# Engineering a minibinder against a bacterial polyketide cyclase

The target is a bacterial polyketide cyclase.

Target sequence: MRFESSIEINGPVKKVWELIDKLEEWPQWMPSIKKIERVSKGPLVVGSQLSVTAKVSGLTVTLLMTVTEFVPEKAVVMNGKALGTNLTRFYNLEPVNGKTKVTIGGDVSGALALMACRGGRKVSAEIAQAAKKKVEESA

Starting binder sequence: SMTKPEIAARETAKFLNSVIQLKQLMKEYVADPDAFDITEAEIKRSLRLAFEYGVQDFRVALEANGIDSDDFNGLIERARKDFLKFLDNA

The predicted pose of the binder on its target:
Amino acid sequence: MRFESSIEINGPVKKVWELIDKLEEWPQWMPSIKKIERVSKGPLVVGSQLSVTAKVSGLTVTLLMTVTEFVPEKAVVMNGKALGTNLTRFYNLEPVNGKTKVTIGGDVSGALALMACRGGRKVSAEIAQAAKKKVEESA
Amino acid sequence: SMTKPEIAARETAKFLNSVIQLKQLMKEYVADPDAFDITEAEIKRSLRLAFEYGVQDFRVALEANGIDSDDFNGLIERARKDFLKFLDNA
């Protein structure tokens, strides 16, 4: 079950990426992300593991997320599993005529998929707007 | 290395903690159902399914460590009855 939200940000893709690639700073500007901690040390690469604490649909959950794609200025993808439910989160950047199209979303399956999809759609739209505000304020 | 009783205690705690998390989710729904975009019937159905996935994960983890999961049928049935009663009364 897939969900996504897209927004155009008035800034170059490199500037948007500088915000996105600092995953440990996400709690500072994403309202739904309460905490992110490195479980693995070293630079952030495919296979890196993060403990992510989020509030979604009134529930605070902590998930072990594994990075499955990390392409500078283009993509971050992470996978996690909890409570009989599989979650993929993706953050895609595309340069568009000097601006950046950001697509934020996920894919969910399993026991809580319906709730996670509805909550994830709302949160993805909120994160996209927050990213736009953060990048455009620093211009 | 951990002994089998120590492994069983760890896996039991993981299972029971997952049930606590499911109960907490239902409590958050009851406290503010308008914050959620699903019906009571939908969340209760999803929580029953998540409980049974939790039982399966518990049994698989026990068996993977050479522990007969049938020795835990009594604990599992008590947890199931308690959880279903909780959902019915929520």

Every structure and binding outcome described here is computed rather than measured.

## 1. E28Q+L49H

In the starting binder, the first parent, Glu28 on helix 1 grazes target Gly58, and Leu49 on helix 2 rests against target Ala111. The mutations are predicted to be tolerated but bring no gain, so the parent stays. Gln28 meets target Gly58 and Leu59, hydrogen-bonding to the latter's backbone, while His49 keeps the Ala111 contact. The new bond may simply replace one to water.

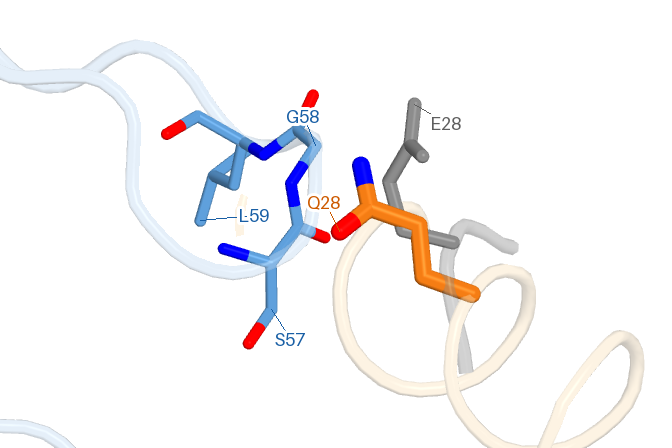
E28Q near target Ser57, Gly58 and Leu59, with the old side chain gray, the new one orange and target residues blue. Only one of the repeated predictions is pictured each time, with dashes for its possible hydrogen bonds; the text counts only contacts that most of the models share.

## 2. L25Y+A50W

Binder Leu25 on helix 1 touches target Leu59 and Met115, and Ala50 on helix 2 touches target Leu112. The mutant ranks far lower than the parent and cannot be placed reliably. Two aromatic rings may overfill the interface, though their effects cannot be separated.

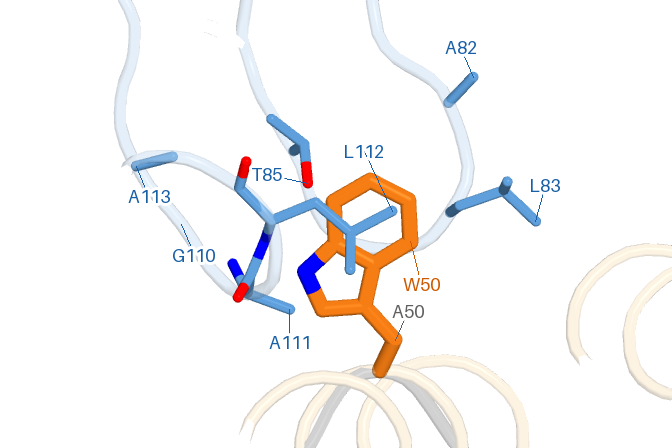
A50W laid onto the parent's pose, near target Leu83, Ala111 and Leu112.

## 3. E28T+D37H

Binder Glu28 brushes target Gly58, while loop residue Asp37 lies against target Arg118 and hydrogen-bonds to it through the binder backbone. The ranking is essentially unchanged, and the parent is retained. Thr28 skims target Ser57, and His37 preserves both Arg118 interactions, plausibly because a backbone bond needs no particular side chain.

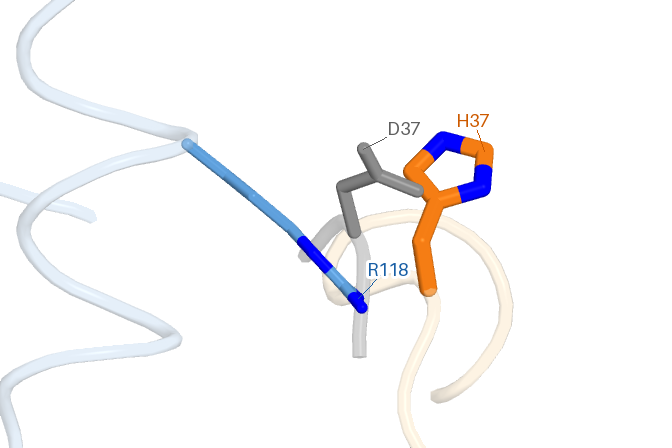
D37H beside target Arg118.

## 4. F36Y+A50T

Phe36 in the binder loop contacts target Ser57, and binder Ala50 contacts target Leu112. This pair is predicted to be severely damaging. No dependable pose emerges, but the added hydroxyls, or branching at position 50, may fit poorly.

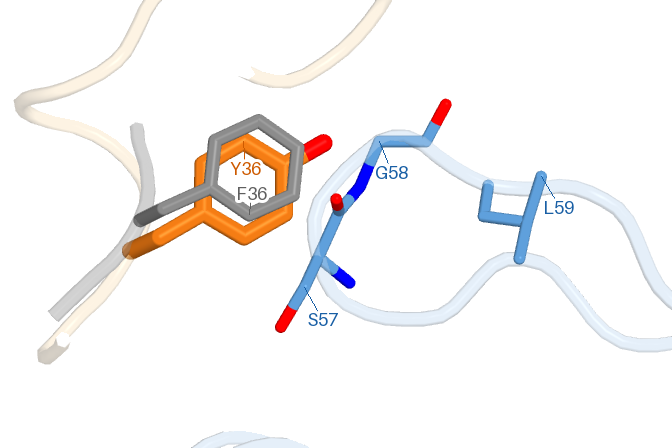
F36Y laid onto the parent's pose, near target Ser57, Gly58 and Leu59.

## 5. L22F

Leu22 on binder helix 1 sits against target Leu83. With phenylalanine here, the design ranks lower, and its placement is uncertain. Both side chains are hydrophobic, so size or shape is the likely problem.

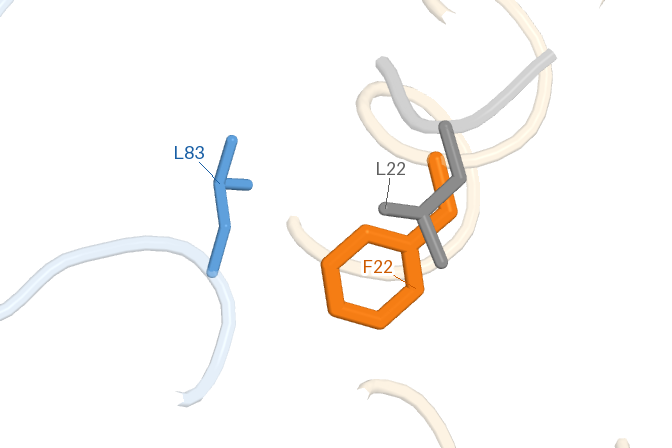
L22F beside target Leu83.

## 6. L25M+A50D

Binder Leu25 meets target Leu59 and Met115, and binder Ala50 meets target Leu112. The mutant ranks much lower, with no trustworthy pose. Burying a charge beside leucine is a plausible cause, although the methionine may contribute.

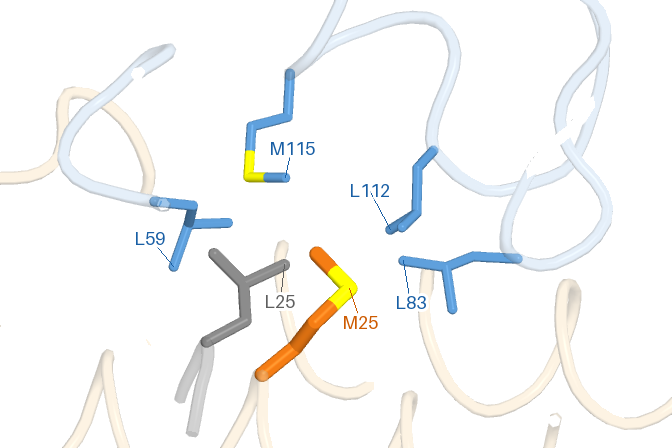
L25M among target Leu59, Leu83, Leu112 and Met115.

## 7. I43A

Ile43 on binder helix 2 rests on target Met115. Trimming it to alanine is predicted to be highly advantageous, and this mutant becomes the parent.

Ala43 still touches Met115, but the binder shifts. Its Ser18 now reaches target Leu83, its Leu22 reaches target Leu112, and its Gln21 hydrogen-bonds to the backbone of target Thr60. In exchange, binder Phe36 leaves target Ser57, and binder Asp37 leaves target Arg118. The smaller side chain probably lets the helices settle more comfortably around Met115.

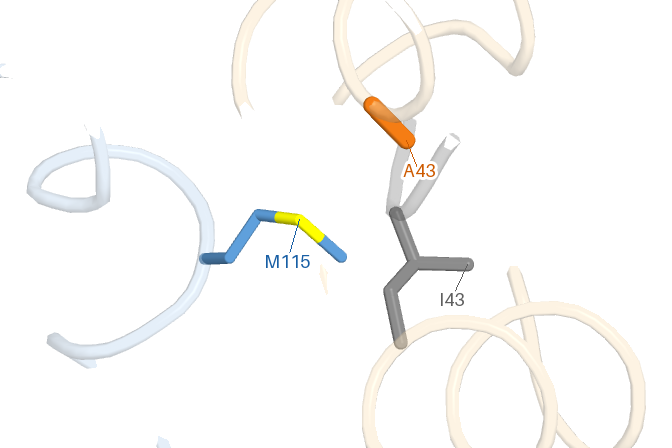
I43A beside target Met115.

## 8. L47F

Leu47, one turn further along binder helix 2, also contacts target Met115. The mutant ranks far below its parent. Phe47 touches target Leu112 as well as Met115, but binder Ser18 and Ala43 lose their packing and Gln21 its hydrogen bond. Despite some gains elsewhere, the ring seems to wedge the binder out of its closer fit.

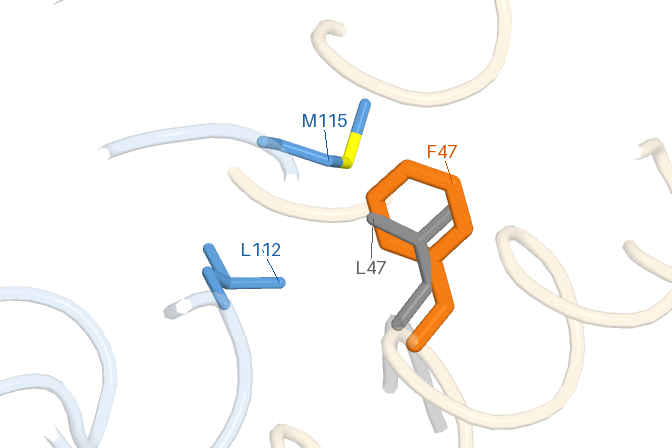
L47F near target Leu112 and Met115.

## 9. Y53W

Tyr53 on binder helix 2 covers target Leu83, Gly84 and Ala111. Tryptophan is predicted to be neutral and is not kept. It retains Leu83 and Gly84 but loses Ala111, suggesting that this last contact adds little.

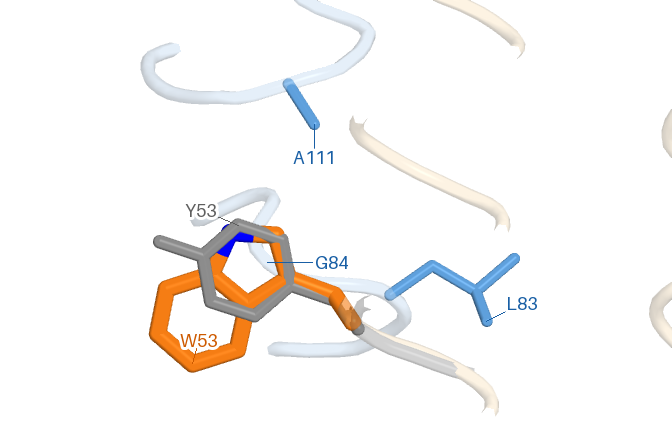
Y53W near target Leu83, Gly84 and Ala111.

## 10. Q21L+Y53G

Gln21 on binder helix 1 bonds to the backbone of target Thr60, while binder Tyr53 spans target Leu83, Gly84 and Ala111. The double mutant ranks higher and becomes the parent.

Leu21 trades the hydrogen bond for hydrophobic contact with target Leu59, and Gly53 only skims Leu83 and Gly84. Binder Gln24 and Leu25 lose target Leu59 and Met115, respectively. Leucine may better suit the nonpolar strand surface, or removing the ring may relieve crowding; neither mutation is tested alone.

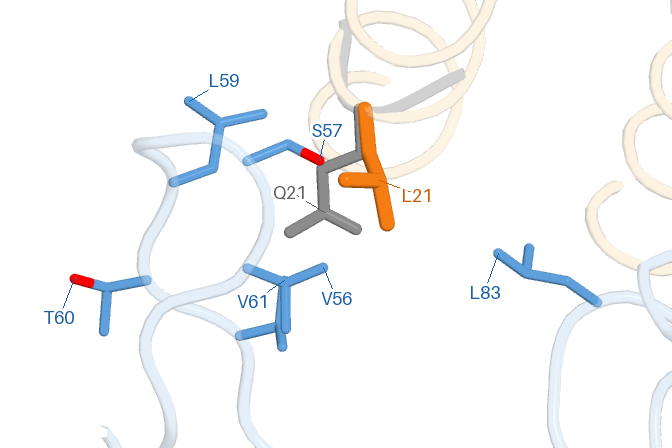
Q21L near target Val56, Leu59, Thr60 and Leu83.

## 11. A35G+I38V

In the binder loop, the Ala35 backbone hydrogen-bonds to target Arg118, and Ile38 touches target Leu114. The mutant ranks level with the parent and is set aside. Gly35 only grazes Arg118, while Val38 keeps Leu114. The lost bond appears dispensable here.

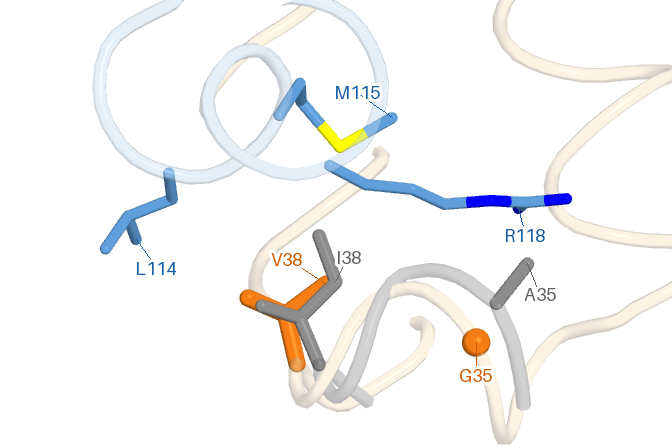
A35G+I38V near target Leu114, Met115 and Arg118.

## 12. L22S+A43L

Binder Leu22 lies against target Leu112, and binder Ala43 against target Met115. The combination is predicted to be very damaging and yields no reliable complex. Serine probably gives up hydrophobic burial, while leucine restores bulk where alanine outranks isoleucine.

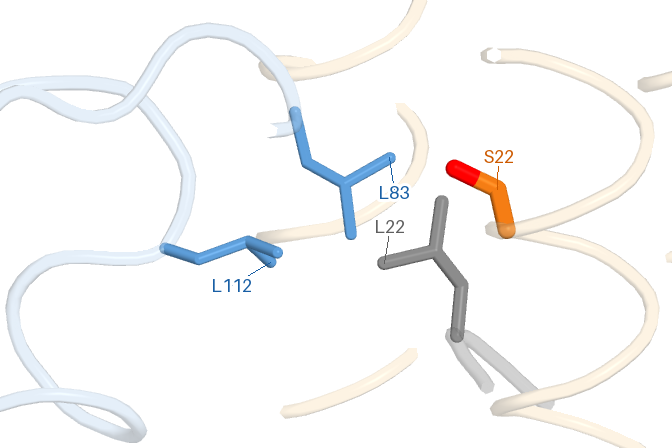
L22S near target Leu83 and Leu112.

## 13. F36S+S46V

Binder Phe36 and Ser46 both touch target Met115, and Ser46, on helix 2, also hydrogen-bonds to the backbone of target Ala111. The mutant ranks lower. Ser36 merely brushes target Arg118, and Val46 keeps Met115 but lacks a hydroxyl for the bond. Binder Ala43 and Leu49 also lose contacts. The missing ring, the missing bond or both could be responsible.

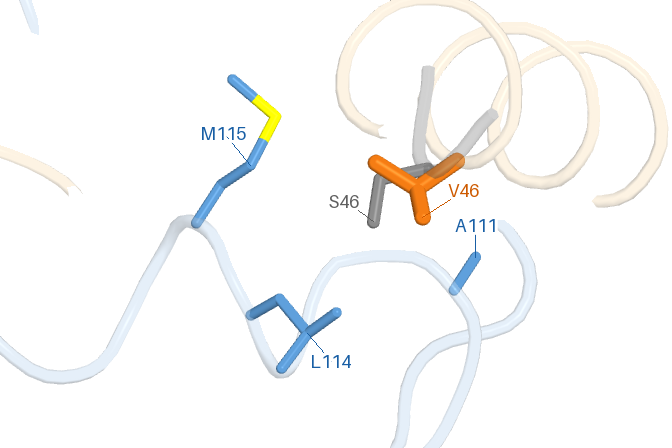
S46V near target Ala111, Leu114 and Met115.

## 14. S46F+A50V

Binder Ser46 engages target Ala111 and Met115, and binder Ala50 faces target Leu112. These mutations are predicted to be strongly damaging, leaving the pose unresolved. Helix 2 probably runs too close to this target loop to accept the extra volume.

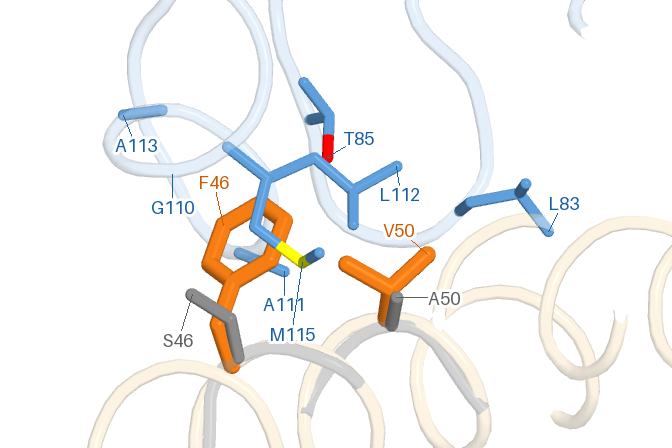
S46F+A50V laid onto the parent's pose, near target Ala111, Leu112 and Met115.

## 15. I20L+I38P

Ile20 on binder helix 1 contacts target Leu59, and Ile38 in the binder loop contacts target Leu114. Together the mutations are predicted to be advantageous, and both are carried forward.

Leu20 scarcely reaches Leu59, while Pro38 keeps Leu114. Binder Asp37 gains a salt bridge to target Arg118, and target Met115 gains binder Tyr29 as it loses Ser46 and Leu47. Proline may stiffen the loop in a shape that favors the charge pair, but its effect is not isolated.

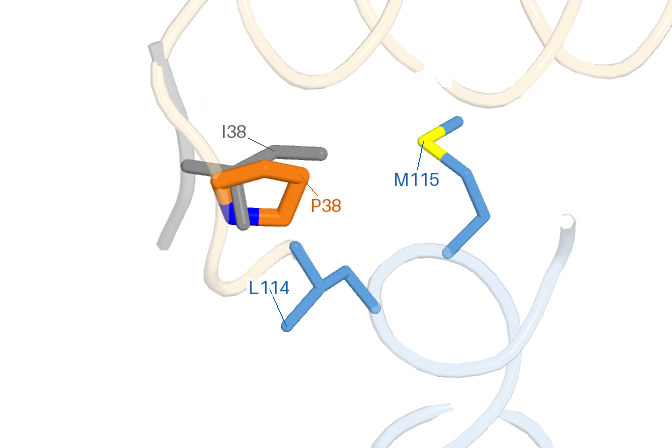
I38P near target Leu114 and Met115.

## 16. L20G+D37P

Binder Leu20 lightly touches target Leu59, and binder Asp37 pairs with target Arg118. This mutant ranks below the parent. Gly20 still grazes Leu59, but Pro37 only brushes target Leu114. The salt bridge disappears, as does the backbone bond from binder Asp34 to Arg118. These losses are a likely cause, though glycine may also destabilize helix 1.

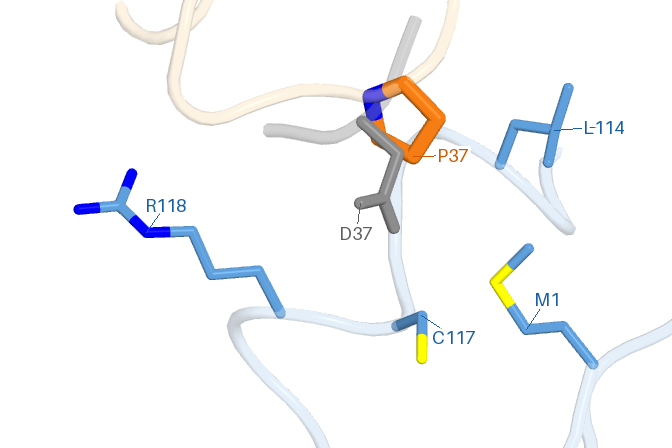
D37P near target Met1, Leu114, Cys117 and Arg118.

## The preferred design

The best design carries I20L+Q21L+I38P+I43A+Y53G and ranks far higher than the start, with a confidently predicted interface.

Final sequence: SMTKPEIAARETAKFLNSVLLLKQLMKEYVADPDAFDPTEAEAKRSLRLAFEGGVQDFRVALEANGIDSDDFNGLIERARKDFLKFLDNA

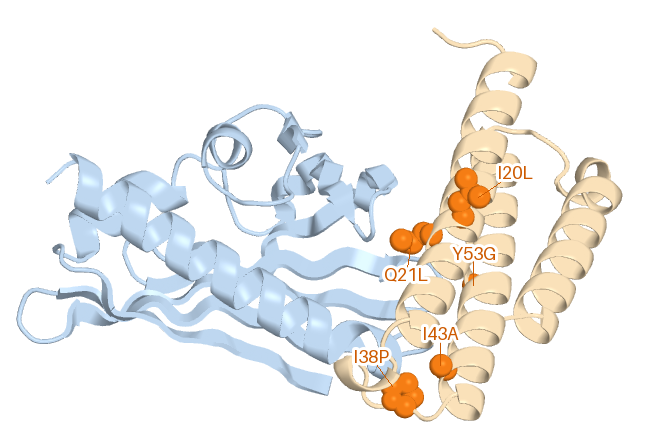
The final complex, with the target pale blue, the binder pale orange and side chains that differ from the start as orange spheres.

The predictions favor medium-sized aliphatic residues on binder helix 1: Leu21 against target Val56 and Leu59, and Leu22 against target Leu112. On helix 2 they favor small residues: Ala43 against target Met115, Ala50 against target Leu112, and Ser46 bonding to the backbone of target Ala111.

Binder Tyr29 and Phe36 add aromatic packing on Met115, and Pro38 meets target Leu114. Target Arg118 is paired with the binder's acidic Asp37 and the backbone of Asp34. Binder Asn17, Glu28 and Asp57 supply further modelled hydrogen bonds, to target Thr60, Ser57 and Leu83, respectively. Binder position 53 needs no ring.

The predictions argue against bulk at binder position 43 and phenylalanine at 22 or 47. They also disfavor replacing binder Leu25, Phe36, Ser46 or Ala50, or breaking the Asp37 salt bridge, although that evidence comes only from double mutants.